# Design review: a minibinder against a Streptomyces activator domain protein

The target is a bacterial transcriptional activator domain-containing protein from Streptomyces, possibly just one domain of it.

Target sequence: MITRIIDIAHTVATYRPPAGPHHDLTAARQAVATGLDVDESAELLYRDWMRVEYAAGNRSGLHTAITRVQQVNRALDCSLELETEQLINDLLNASHDRRAL

Starting binder sequence: SEEEERRRRIKKLALEAASELKEKYKDEGNALFGSEEEFEEALGVIAAILAGVINSEAEAYKGKSDEEIKKILESLIEEILLAVIEIERRSQ

Backbone model:
Amino acid sequence: MITRIIDIAHTVATYRPPAGPHHDLTAARQAVATGLDVDESAELLYRDWMRVEYAAGNRSGLHTAITRVQQVNRALDCSLELETEQLINDLLNASHDRRAL
Amino acid sequence: SEEEERRRRIKKLALEAASELKEKYKDEGNALFGSEEEFEEALGVIAAILAGVINSEAEAYKGKSDEEIKKILESLIEEILLAVIEIERRSQ
Repeated sequence: MITRIIDIAHTVATYRPPAGPHHDLTAARQAVATGLDVDESAELLYRDWMRVEYAAGNRSGLHTAITRVQQVNRALDCSLELETEQLINDLLNASHDRRAL
Repeated sequence: SEEEERRRRIKKLALEAASELKEKYKDEGNALFGSEEEFEEALGVIAAILAGVINSEAEAYKGKSDEEIKKILESLIEEILLAVIEIERRSQ
């Protein structure tokens, strides 16, 4: 069941419903938060979180997400997945190129 | 506090909407998620997410009745549920 909950959260974090007062980025943040309450080590959701904060232009939020996944993996004595490391590098490089942020 | 009361109200309405959708999709949901208990838990997760969305945008919903908010929640939860169902079907 935990894996299913994480999959549902990921689906919401990436799903863009066509209408309503819910905003894609707001729903994505809530979905990530809900999934991480269940499994704090779910790197898939940290990647979703990083993408959401980057899309929002929230440099502070992006750095928070990066720090949190590094801290969690360090506490578990685990290395980051390659995909997560690549995303961190890509987003930090892109963020440095944005002077307005 | 007024904020805590609002959060309890929205959570209650979200769970009520989820309960109605559980009955509407009972057969397909139980089969997809493995049991009635697992389907109910999945709907609870979706409901919690969408309650959080409404609470984060509370000003947009100010003045709406319980019935209006529950109908909005039901529509939003149903959209996500159908997306999850579609994704699961394609993986078979």

All structures and outcomes here are computed predictions, with no measured affinities behind them.

## Helices 2 and 3 against the target

The first variant changes Glu79 to Ala on binder helix 3, where the glutamate grazes target Tyr15, Pro17 and His22. It ranks lower than the starting design, which remains the template, the best design so far and the basis of the next variant. The alanine variant cannot be placed on the target with confidence, and the glutamate's faint contacts do not explain why.

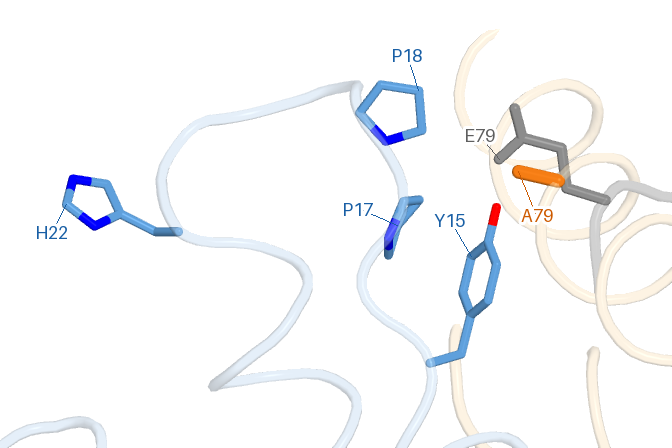
Glu79 to Ala, with the old side chain in gray, the new one in orange, and target Tyr15, Pro17, Pro18 and His22 in blue. In every panel, a dashed line is a polar contact in that particular model; only those that persist from model to model count as bonds in the text.

On binder helix 2, Ala42 to Trp is paired with Val53 to Tyr. Ala42 lightly touches target Ile8, while Val53 rests against target Thr26, Ala27 and Gln30. The pair is computed to be unfavorable and is dropped. No reliable binding arrangement emerges. One or both aromatic rings may be too large for the available space, but their effects cannot be separated.

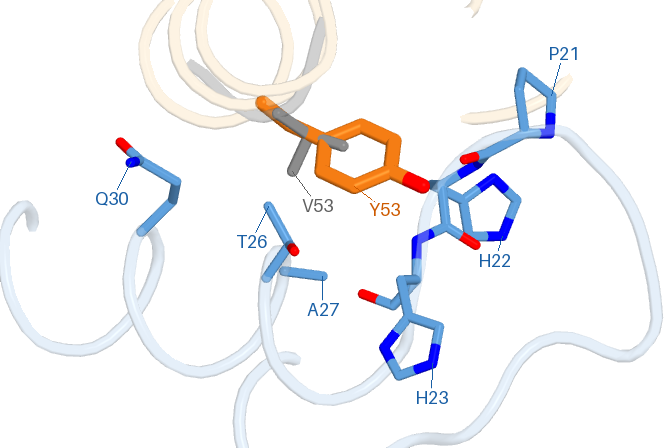
Val53 to Tyr, overlaid on the template's pose, near target His23, Thr26, Ala27 and Gln30.

Ile85 to Leu and Ile87 to Val come together on binder helix 3. Ile85 has no lasting contact with the target, and Ile87 lies against target Thr11. The result is a large predicted gain, and both substitutions enter the template. Leu85 stays out of contact and Val87 only brushes Thr11, but binder Val84 now packs against that threonine, and binder Glu79 both leans on target Tyr15 and hydrogen-bonds to it. The helix may be settling into a better fit, though neither substitution can be credited alone.

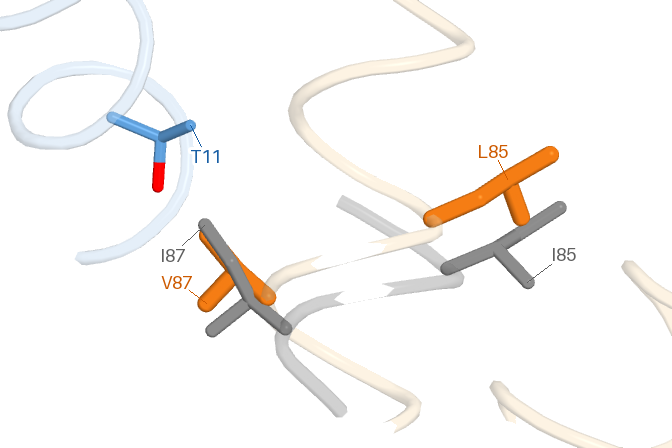
Ile87 to Val and Ile85 to Leu, shown with target Thr11.

Leu50 to Phe alters a helix 2 residue that makes no consistent contact with the target. This variant ranks higher and becomes the template. The phenyl ring reaches target Ala27, suggesting that its extra length covers a nonpolar spot that leucine leaves open.

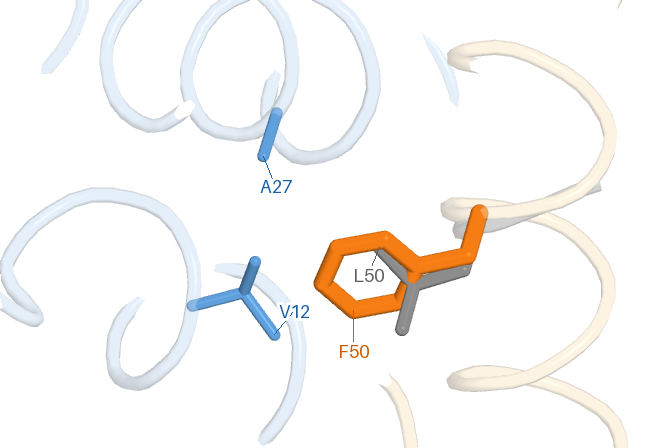
Leu50 to Phe beside target Val12 and Ala27.

## Helix 1 and the rim near target Thr26

Ser19 to Glu changes a position on binder helix 1 that does not engage the target. The ranking is essentially unchanged, and the template keeps serine. Glutamate finds no partner on the target either, which probably explains why the added charge matters so little.

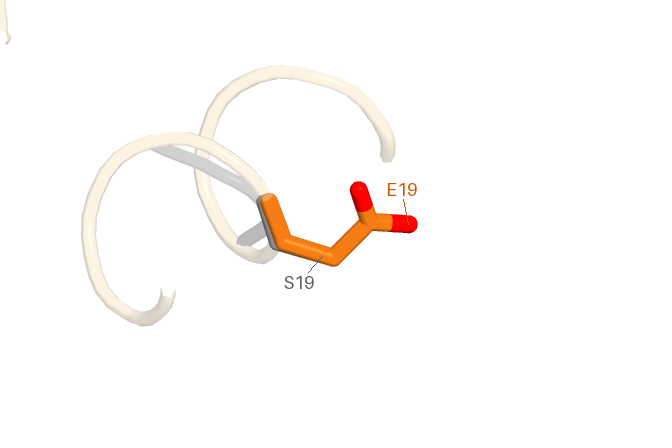
Ser19 to Glu, with no target residue near enough to show.

Next is Ser56 to Met on helix 2, where the serine skims target Thr26 and Gln30. The substitution is computed to be neutral and is not kept. Methionine touches the same two residues just as lightly, so its longer, flexible chain seems to find no pocket to fill.

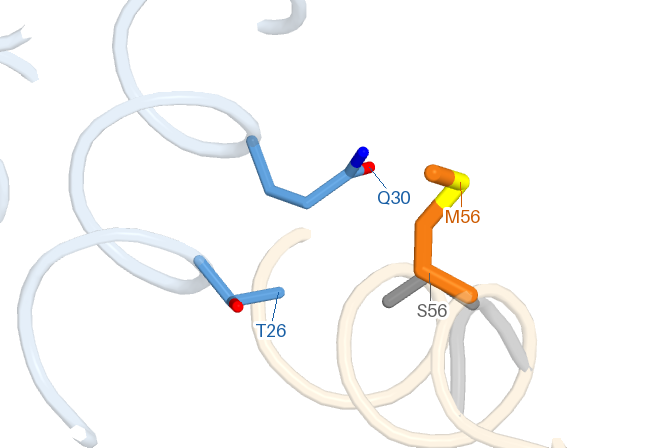
Ser56 to Met near target Thr26 and Gln30.

## The central patch around target Val12 and Ala27

One variant combines Ile49 to Tyr on helix 2 with Ile80 to Pro on helix 3. Ile49 nestles among target Val12, Gln30, Ala31 and Thr34, and Ile80 contacts target Tyr15. A large predicted loss follows, leaving the template as it is. The modelled complex is too uncertain to assign contacts. Tyrosine could crowd a site suited to an aliphatic group, and proline, which lacks a backbone amide hydrogen, could disrupt helix 3. Either might be enough.

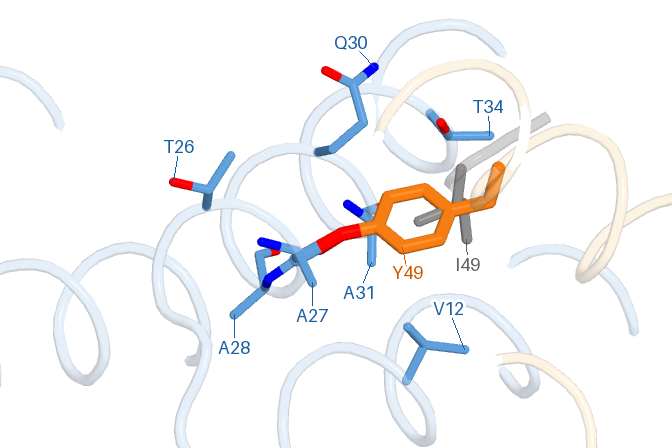
Ile49 to Tyr among target Val12, Ala27, Gln30, Ala31 and Thr34.

Val53 to Leu and Val84 to Leu each add one carbon. On helix 2, Val53 meets target Thr26, Ala27 and Gln30, and on helix 3, Val84 meets target Thr11. The variant ranks far lower and is set aside. Leu84 retains its threonine contact, but Leu53 loses Gln30, and binder Phe50 comes away from target Ala27. The longer side chains may prop the surfaces apart, although the share of each is unknown.

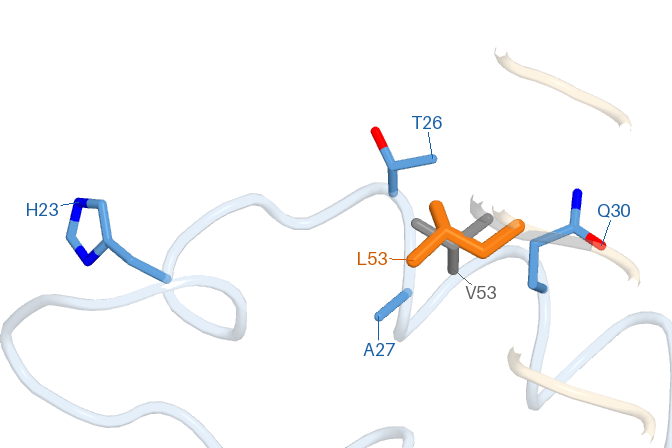
Val53 to Leu facing target His23, Thr26, Ala27 and Gln30.

Phe50 to Ile replaces the helix 2 ring that sits on target Ala27. This is computed to be strongly unfavorable, so phenylalanine stays. Like the original leucine, isoleucine makes no sustained contact with the target. Hydrophobic character alone appears insufficient here, and the position probably needs the reach of the ring.

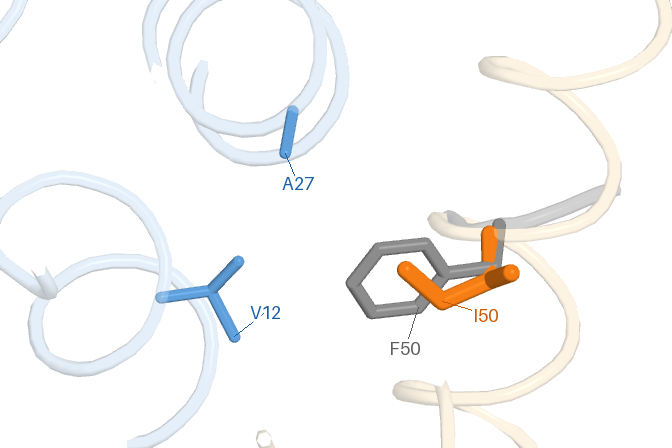
Phe50 to Ile, shown with target Val12 and Ala27.

## The target's N-terminal stretch, from Met1 to Tyr15

Glu41 to Trp places an indole on binder helix 2, where glutamate lies against target Met1. The outcome is a predicted loss, and the template is unchanged. Tryptophan keeps the Met1 contact and adds target Ile5, so the contacts alone do not account for the result. Its rigid bulk may be awkward at this edge.

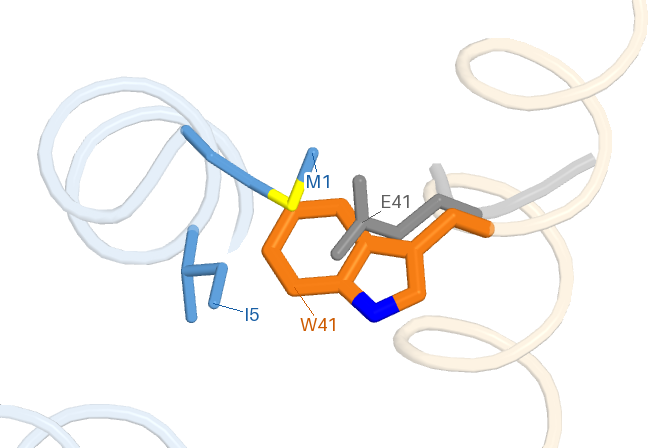
Glu41 to Trp next to target Met1 and Ile5.

On helix 3, Ala83 to Ser adds a hydroxyl to a side chain that packs against target Tyr15. The variant ranks lower, and alanine is retained. Serine makes only glancing contact with target Thr11 and Tyr15. A methyl group likely suits the aromatic ring better than a hydroxyl, which is costly to remove from water, and alanine also favors a helix more.

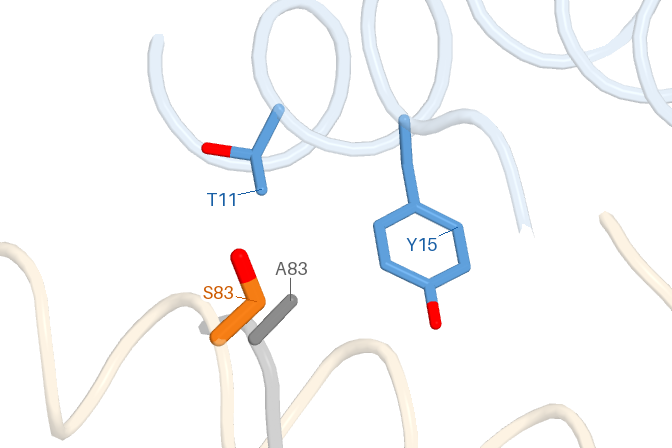
Ala83 to Ser near target Thr11 and Tyr15.

Ile80 to Arg, one turn away on the same helix, changes another residue resting on target Tyr15. It brings a large predicted gain and joins the template. Arg80 packs against both target Val12 and Tyr15, and binder Phe50 now reaches Val12 as well. No salt bridge is seen for the arginine. A plausible reading is that its long hydrocarbon stem improves the packing while its charged tip can stay in water.

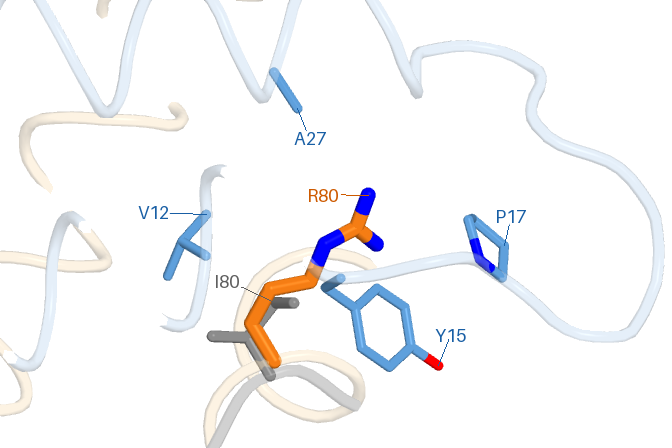
Ile80 to Arg among target Val12, Tyr15, Pro17 and Ala27.

## Along binder helix 2

Ser56 to Tyr returns to the serine that lightly meets target Thr26 and Gln30. There is no clear predicted gain or loss, and serine remains. The tyrosine does settle against Thr26, but covering this partly polar rim apparently adds little, in keeping with the methionine result.

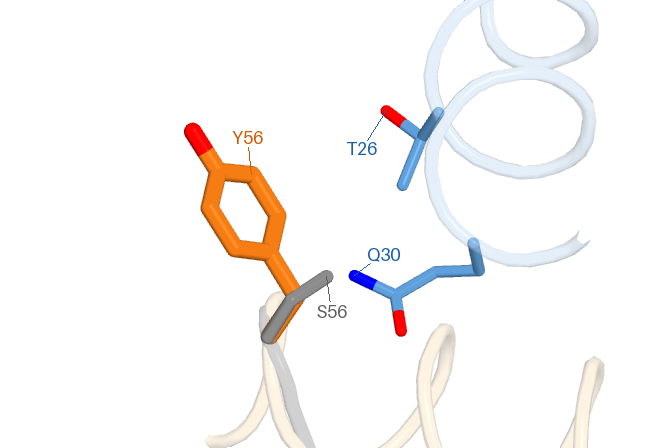
Ser56 to Tyr beside target Thr26 and Gln30.

Glu38 to Asp is combined with Glu41 to Leu. In the template, Glu38 forms a salt bridge with target Arg4, and Glu41 contacts target Met1. The pair ranks about level and is not carried forward. Aspartate preserves the salt bridge, leucine touches target Met1 and Ile5, and binder Ala42 gains packing against target Ile8. The shorter acid seems adequate, though opposing effects of the two substitutions cannot be excluded.

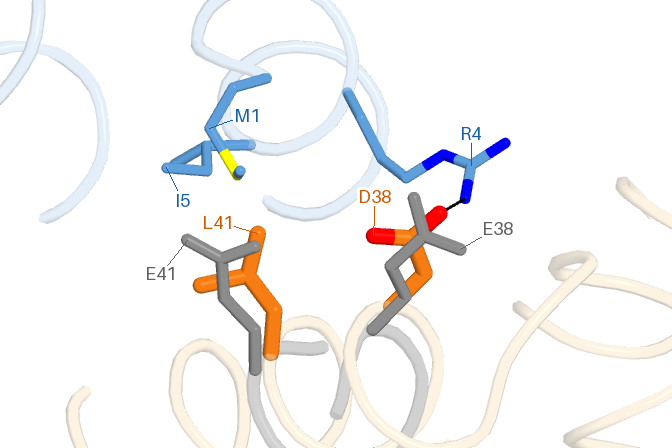
Glu41 to Leu and Glu38 to Asp with target Met1, Arg4 and Ile5.

Glu41 to Met changes that neighbor of target Met1 on its own. The computed effect is neutral, so the template keeps glutamate. Methionine spreads across target Met1, Arg4, Ile5 and Ile8. Taken with the tryptophan and leucine variants, this suggests that extra nonpolar contact at this position brings little net benefit.

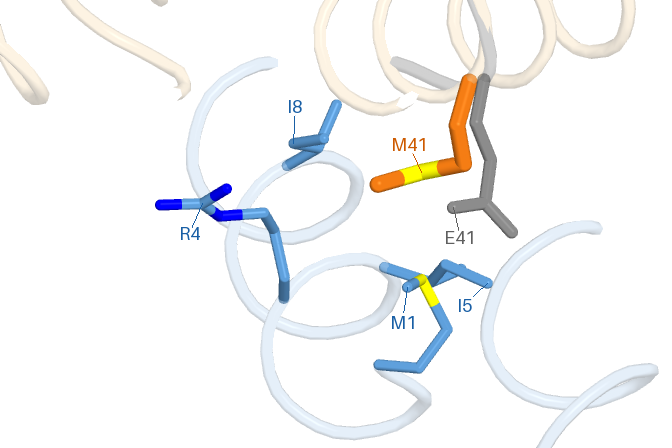
Glu41 to Met alongside target Met1, Arg4, Ile5 and Ile8.

Val53 to Ile keeps the branched shape of the residue facing target Thr26, Ala27 and Gln30, and extends it by one carbon. The predicted loss is large, and valine stays. Isoleucine still meets those residues, and binder Glu41 picks up target Ile5, but binder Phe50 loses target Val12 and binder Glu57 loses its hydrogen bond to target Thr26. Even this small addition appears to shift the helix. Tight space would also fit the paired variants that carry leucine or tyrosine here.

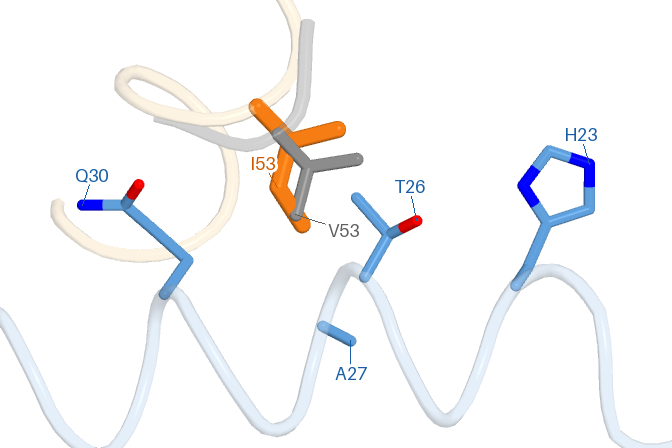
Val53 to Ile against target His23, Thr26, Ala27 and Gln30.

Ala48 to Gln lengthens a side chain that only just reaches target Thr34. The ranking hardly moves, and the substitution is not adopted. Glutamine packs against the threonine, but the contact may be too peripheral to repay the cost of ordering a flexible side chain.

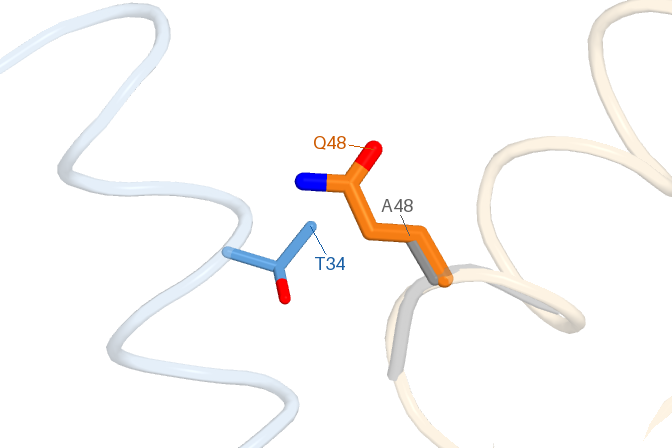
Ala48 to Gln next to target Thr34.

## The interface as a whole

The best design carries Leu50 to Phe, Ile80 to Arg, Ile85 to Leu and Ile87 to Val. It ranks far higher than the starting design, and its interface is predicted with confidence.

Final binder sequence: SEEEERRRRIKKLALEAASELKEKYKDEGNALFGSEEEFEEALGVIAAIFAGVINSEAEAYKGKSDEEIKKILESLIEERLLAVLEVERRSQ

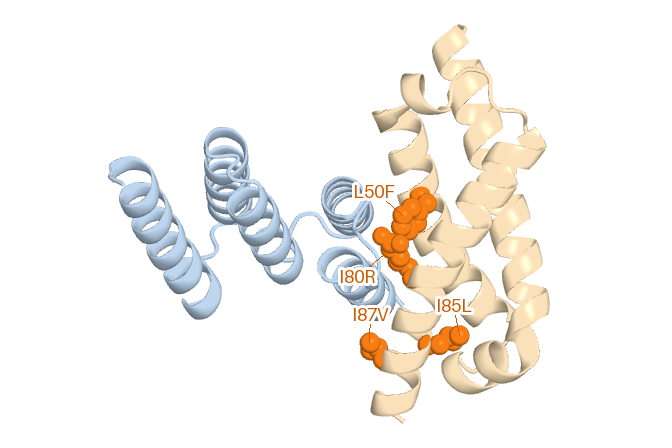
The final complex, with the target in pale blue, the binder in pale orange, and side chains that differ from the start as orange spheres.

The predictions favor a closely fitted nonpolar face on binder helix 2. Position 50 does best with an aromatic ring reaching target Val12 and Ala27, and position 53 with a compact valine against target Thr26, Ala27 and Gln30. Binder Ile49 sits among target Val12, Gln30, Ala31 and Thr34, while binder Val45 and Ile46 together cover target Ile5 and Ile8, although none of these three is varied alone.

On helix 3, the favored arrangement surrounds target Tyr15 with a hydrogen-bonding Glu79, a long Arg80 and a small, nonpolar Ala83. Binder Val84 meets target Ile8 and Thr11, and Leu85 and Val87 are best kept as a pair. Polar contacts complete the modelled interface: target Arg4 takes salt bridges from binder Glu38 and Glu88 and a backbone hydrogen bond from binder Phe33, and target Thr26 hydrogen-bonds to binder Glu57.

The predictions argue against enlarging binder Val53, making position 50 aliphatic, trimming Glu79 to alanine, or placing serine at 83 or tryptophan at 41. Tryptophan at 42, tyrosine at 49, proline at 80 and leucine at 84 are suspect, but only from paired substitutions. Added contact at binder positions 41, 48 and 56 yields no predicted gain, so the computed preference is for a precise central fit over a wider rim.